Scientist: What chemical problem does this site pose?

Colleague: The target is a DUF2218 domain-containing protein from bacteria, and its site mixes two characters. Target residues R16, K17, R25, R36 and R77 bring positive charge, while A19, A20, F21, A23, A80 and V81 offer a mostly shallow, greasy surface. P24 and P28 sit in loops beside it. A binder has to satisfy the charge and cover the grease at once. Everything we discuss here, structures and outcomes alike, is computed rather than measured, so whether any of these designs really binds is unknown.

Scientist: Then here are the two chains we start from.

Target, DUF2218 domain-containing protein: MKYFHRTHVSPDQAIRKAAAFFAPRLPPVEEGARRRRFAGPIGRLTVTVLAEGGHYTLVTVETDQPGESEIDKLAKRFLAVVHTMEEPTHVLRGSY
Starting binder, a 94-residue minibinder: SFYEFLKENDPEFYKLLMEIINLYDEAERLLLKLASLSKKERKKYRKKVKKVLKKFRKYRKKMKKYRKKYRKSIYVRYIFEYFDMLYSALKQYA

Colleague: The binder meets the target mainly through its helix 2 and helix 4. Each round changes one or two binder residues in the best design so far, which we can call the baseline.

Scientist: The first round is R29D/Q92K, with position 29 in binder helix 2 and position 92 near the end of helix 4. Does the binder bind the target better with R29D/Q92K?

Colleague: Yes, better, according to the prediction, so this pair becomes the baseline. Binder R29 sat close to target R77, positive facing positive. D29 forms a salt bridge with R77 instead. Binder Q92 had only a marginal contact with target T89, and K92 has an equally marginal one with target M85. Swapping repulsion for attraction at 29 is the likelier reason, but the two changes came together, so neither can be credited alone.

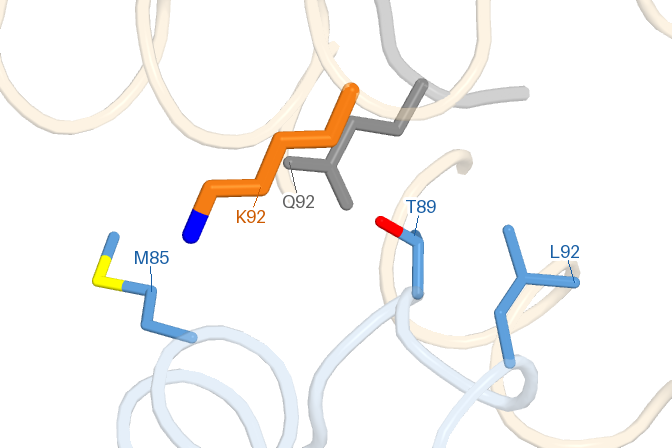
Close-up of Q92K with target residues M85, T89 and L92; the old side chain is gray, the new one orange and the target's residues blue. Dashes in these pictures mark polar contacts in a single prediction; the discussion ignores those that don't recur across predictions.

Scientist: Next is E81V/Y82F, two neighbours in binder helix 4. Assuming that variant were built, would it beat the baseline at binding the target?

Colleague: Probably not; it is predicted to fall short, and the baseline stays. Binder E81 makes a salt bridge with target R16, whereas V81 only packs against target A20. Binder F82 keeps the ring against target A20 and F21 and also reaches M85. The greasy contacts are therefore kept or even extended, which makes the lost charge pairing a plausible cause, though the pair can't be separated.

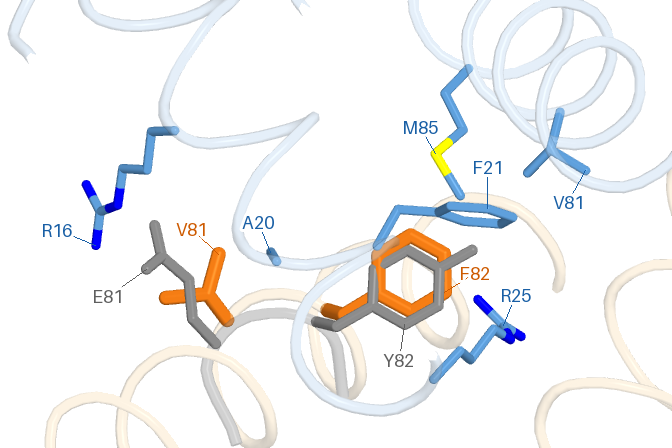
Close-up of E81V/Y82F with target residues R16, A20, F21, R25, V81 and M85.

Scientist: Now D25E, in binder helix 2. How would you rate it as a modification to the binder's binding?

Colleague: Neutral, most likely: the prediction puts it about level, and the baseline is unchanged. Binder D25 has a salt bridge with target R25, and its backbone hydrogen-bonds to target R77. With E25 the backbone bond remains but the salt bridge is no longer seen. The acid is still there, one carbon longer, which may be why so little changes.

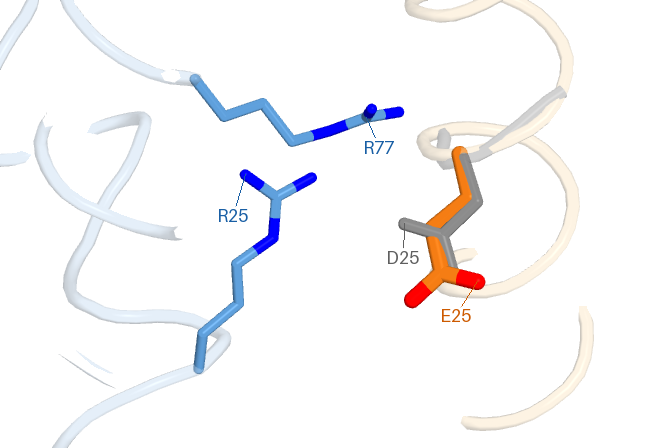
Close-up of D25E with target residues R25 and R77.

Scientist: The following round is I21W/D25W, placing two tryptophans in helix 2. What is the expected binding outcome relative to the baseline?

Colleague: Likely impaired, and by a wide margin in the predictions, so the baseline holds. Binder I21 packs on target P24, and W21 covers both P24 and R25. W25 lies against target R25, L74 and R77 but gives up the acid's salt bridge with R25. Elsewhere, binder Y3 loses its hydrogen bond to the backbone of P24, and binder I79 and A35 lose their packing on P24 and T84. My inference is that two such bulky side chains disturb the surrounding fit. Which one does more harm is unclear.

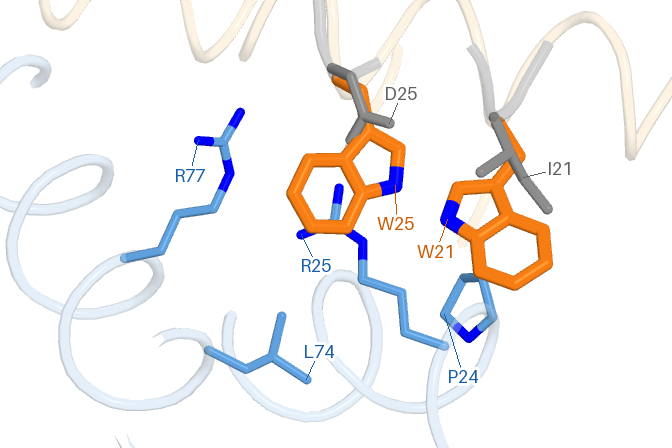
Close-up of I21W/D25W with target residues P24, R25, L74 and R77.

Scientist: Y75E is next, in binder helix 4. Does the binder bind the target better with it?

Colleague: No, worse by prediction, and it isn't carried forward. Binder Y75 packs on target P28, while E75 holds no lasting contact with the target. A charged side chain has little to gain from a proline, which probably explains the drop.

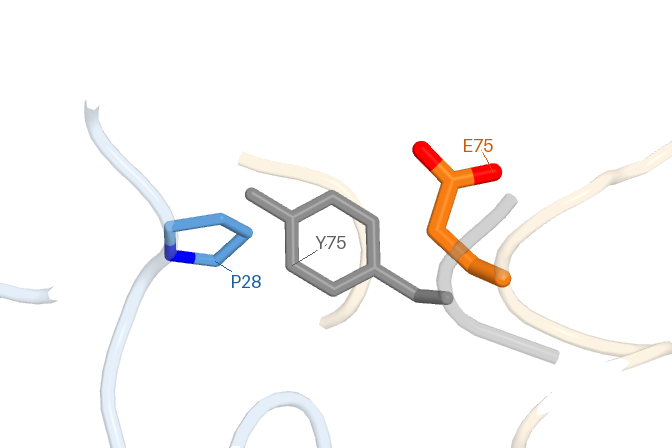
Close-up of Y75E with target residue P28.

Scientist: Then L32A/M85I, one change in helix 2 and one in helix 4. If it were built, would it beat the baseline?

Colleague: Probably not; it is predicted to fall far short, and the baseline stays. Binder L32 fills the space against target A80 and V81. A32 is too small to do that and only grazes target T84. At the other position, binder M85 packs on target K17, and I85 moves to the target's own M85. The lost bulk at 32 looks costly, but the shift at 85 may contribute too.

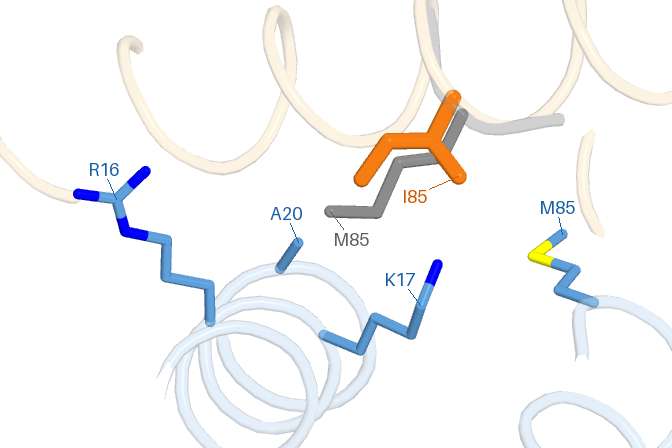
Close-up of M85I with target residues R16, K17, A20 and M85.

Scientist: Now D29W/Y82V, again spanning helices 2 and 4. How do you rate that pair?

Colleague: Harmful, most likely, and strongly so in the predictions; the baseline remains. Binder D29 pairs with target R77, and binder Y82 lies on target A20 and F21. The model can't place either new side chain reliably, so there are no new contacts to interpret. What can be said is that W29 has no negative charge for R77 and V82 has no ring for the greasy patch. Either loss could matter.

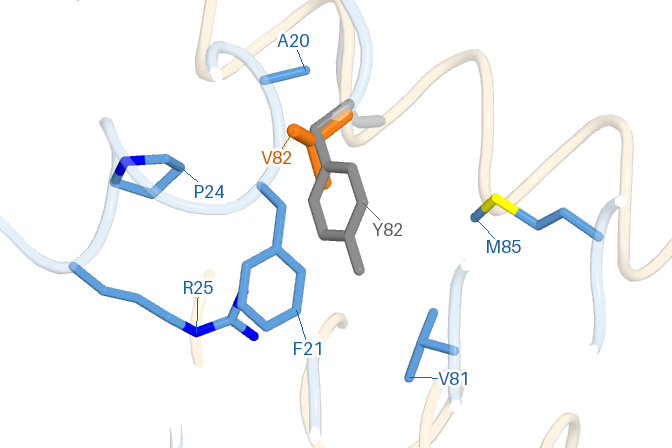
Close-up of Y82V, laid onto the earlier design's pose, with target residues A20, F21, P24, R25, V81 and M85.

Scientist: L32N comes alone, in helix 2. What outcome do you expect relative to the baseline?

Colleague: Likely impaired, with a large predicted loss, so it is dropped. Binder L32 packs on target A80 and V81. N32 gives that up for a hydrogen bond to target T84. Since this is a single change, the loss belongs to position 32. A polar side chain probably can't repay the greasy contact it replaces.

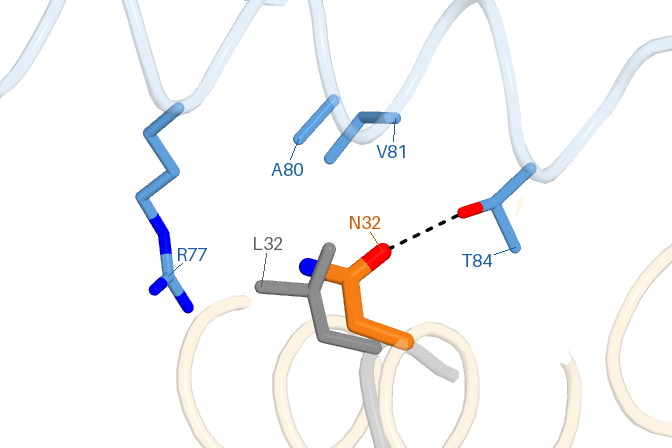
Close-up of L32N with target residues R77, A80, V81 and T84.

Scientist: Another single change in helix 2, E28L. Does the binder bind the target better with it?

Colleague: No, far worse by prediction, and the baseline stands. Binder E28 does two jobs: it makes salt bridges with target R25 and R77, and it packs along R77 and V81. The pose of L28 is too uncertain to read. Leucine is greasy enough for V81 but carries no charge for two arginines, and that is the likely weakness.

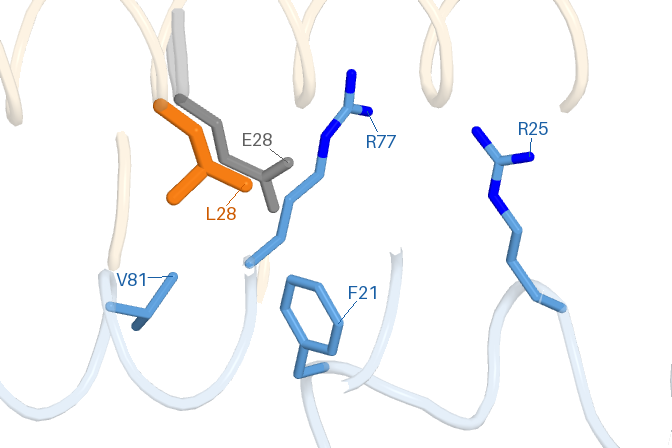
Close-up of E28L with target residues F21, R25, R77 and V81.

Scientist: The same position changes in E28S/A35E, both in helix 2. Built as a variant, would it beat the baseline?

Colleague: Probably not; the predictions put it far behind, and it isn't kept. S28 is short and uncharged, so it can't replace the salt bridges to target R25 and R77. Binder A35 packs on target T84, and E35 puts a larger, charged side chain there. Neither new residue is modelled with confidence. The loss at 28 fits the previous round, but A35E may add to it.

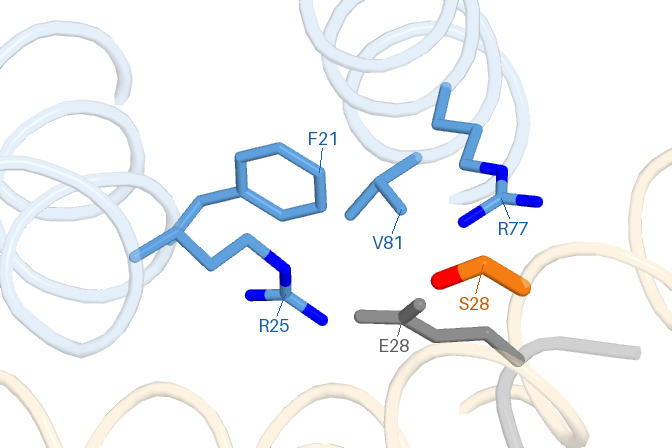
Close-up of E28S with target residues F21, R25, R77 and V81.

Scientist: D29Y next, on its own. How would you rate it?

Colleague: Harmful, most likely: plainly worse in the predictions, so the baseline is unchanged. Binder D29 has its salt bridge with target R77, and Y29 finds no stable partner. Binder D25 does pick up a salt bridge with R77, but its backbone bond to R77 goes, as does the packing of binder A35 on target T84. The neighbouring acid seems unable to make up for the missing one.

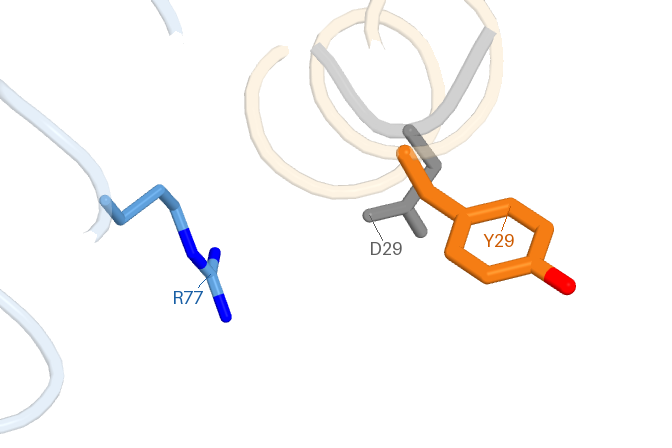
Close-up of D29Y with target residue R77.

Scientist: And E28R/D29V, which alters two adjacent residues of helix 2. What is the expected outcome relative to the baseline?

Colleague: Likely impaired, again by a large predicted margin, and the baseline stays. Both binder acids that pair with target R77 disappear, and E28's link to target R25 goes with them. The new side chains have no dependable placement. An arginine at 28 would probably be repelled by R25 and R77, while V29 offers no charge at all. The round can't divide the blame.

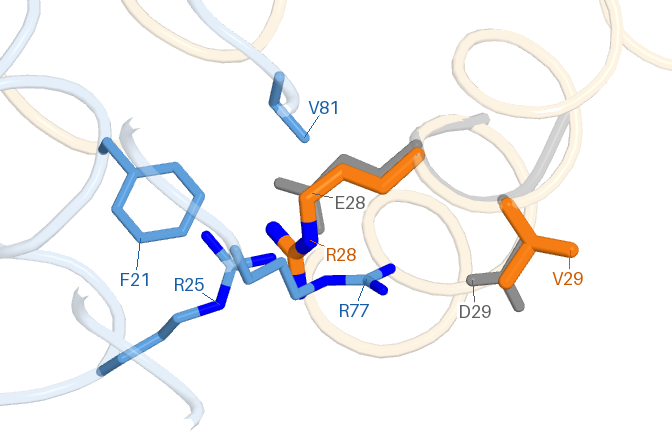
Close-up of E28R/D29V, laid onto the earlier design's pose, with target residues F21, R25, R77 and V81.

Scientist: Back to helix 4 with Y75M. Does the binder bind the target better with this change?

Colleague: Yes, better by prediction, and Y75M joins the baseline. Binder Y75 packs on target P28 alone, and M75 touches both P28 and A23. Two contacts elsewhere are lost, binder I21 on target P24 and binder L86 on target M85, yet the prediction still favors the change. A flexible, greasy side chain probably suits this small nonpolar spot, which also agrees with glutamate doing poorly there.

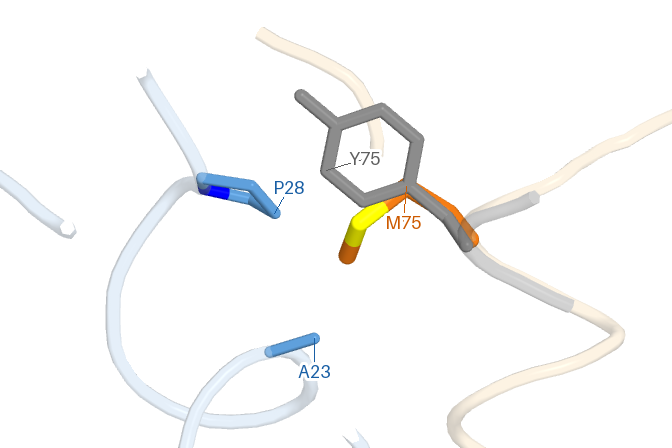
Close-up of Y75M with target residues A23 and P28.

Scientist: From that new baseline, L32K/Y78V changes helix 2 and helix 4. Would it beat the baseline if built?

Colleague: Probably not; it is predicted to fall far short, so nothing is carried forward. Binder L32 packs on target A80 and V81, where a charged lysine is a poor match. Binder Y78 packs on target A19 and A23 and hydrogen-bonds to E31 and R36; valine can't make those hydrogen bonds with its side chain. Neither replacement is confidently placed. L32N already marks position 32 as sensitive, so the share due to Y78V stays open.

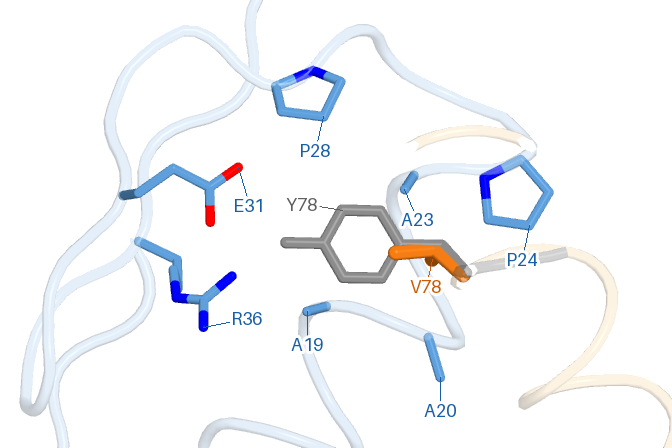
Close-up of Y78V, laid onto the earlier design's pose, with target residues A19, A20, A23, P24, P28, E31 and R36.

Scientist: Now I74K, in helix 4 just before M75. How do you rate it?

Colleague: Neutral, most likely: about even in the predictions, so the baseline stays as it is. Binder I74 has no lasting contact with the target. K74 gains a salt bridge with target E31, but the one between binder D25 and target R25 disappears. The gain and the loss may simply offset each other.

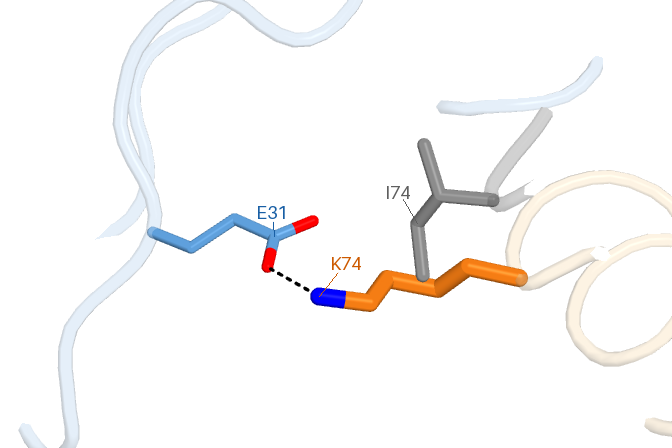
Close-up of I74K with target residue E31.

Scientist: And E81D/Y82R, side by side in helix 4. What outcome do you expect relative to the baseline?

Colleague: Likely impaired, far below the baseline in the predictions, and not adopted. In this baseline, binder E81 packs on target A20, and binder Y82 on A20 and F21. Neither D81 nor R82 has a trustworthy pose. Arginine brings positive charge to a greasy patch near the target's own R16 and R25, a likely problem, though the shorter acid at 81 could also play a part.

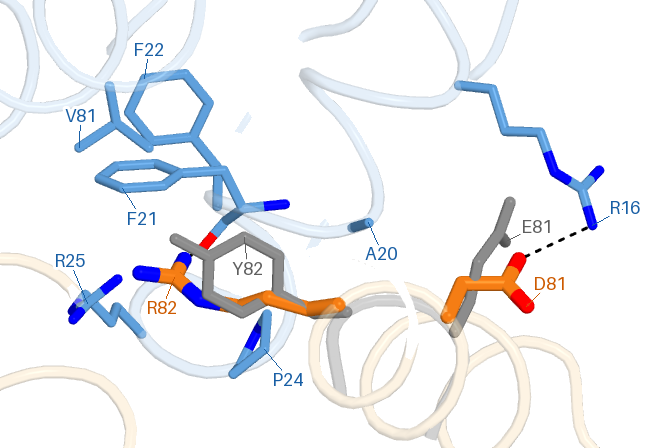
Close-up of E81D/Y82R with target residues R16, A20, F21, F22, P24, R25 and V81.

Scientist: Where does that leave us?

Colleague: The best design carries R29D, Q92K and Y75M, and it is predicted to bind far better than the start.

Final binder: SFYEFLKENDPEFYKLLMEIINLYDEAEDLLLKLASLSKKERKKYRKKVKKVLKKFRKYRKKMKKYRKKYRKSIMVRYIFEYFDMLYSALKKYA

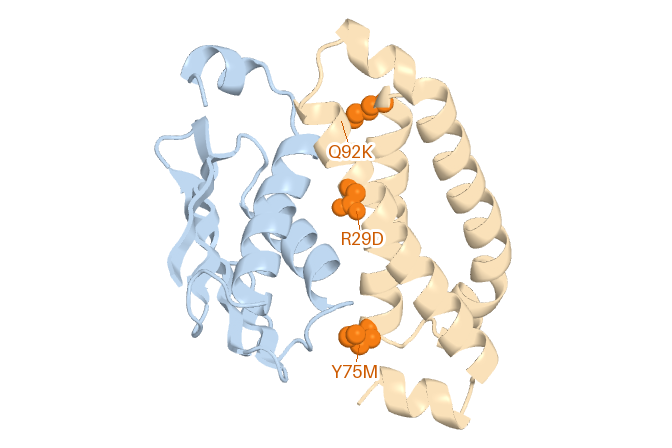
The whole final complex, with the target in pale blue, the binder in pale orange and the side chains that differ from the start as orange spheres.

Scientist: So what does this target want from a binder?

Colleague: The predictions favor acids on helix 2 facing target R25 and R77. Position 28 wants glutamate: leucine alone is costly there, and serine and arginine also fail, though in pairs. Position 29 wants aspartate over tyrosine, and the paired rounds agree. Position 25 tolerates either acid.

Between those charges and the rest of the helix, position 32 needs leucine's greasy bulk. Asparagine alone loses heavily, and the paired alanine and lysine rounds point the same way.

On helix 4, position 75 favors methionine over tyrosine, and tyrosine over glutamate, against target A23 and P28. Tyrosines at 78 and 82 look worth keeping, the first for packing plus hydrogen bonds, the second for covering target A20 and F21. Glutamate at 81 also looks worth keeping. The evidence at these three is softer, because every change there came in a pair.

What to avoid is positive charge facing the target's arginines, polar or undersized side chains over A80 and V81, and giving up an acid for extra greasy surface.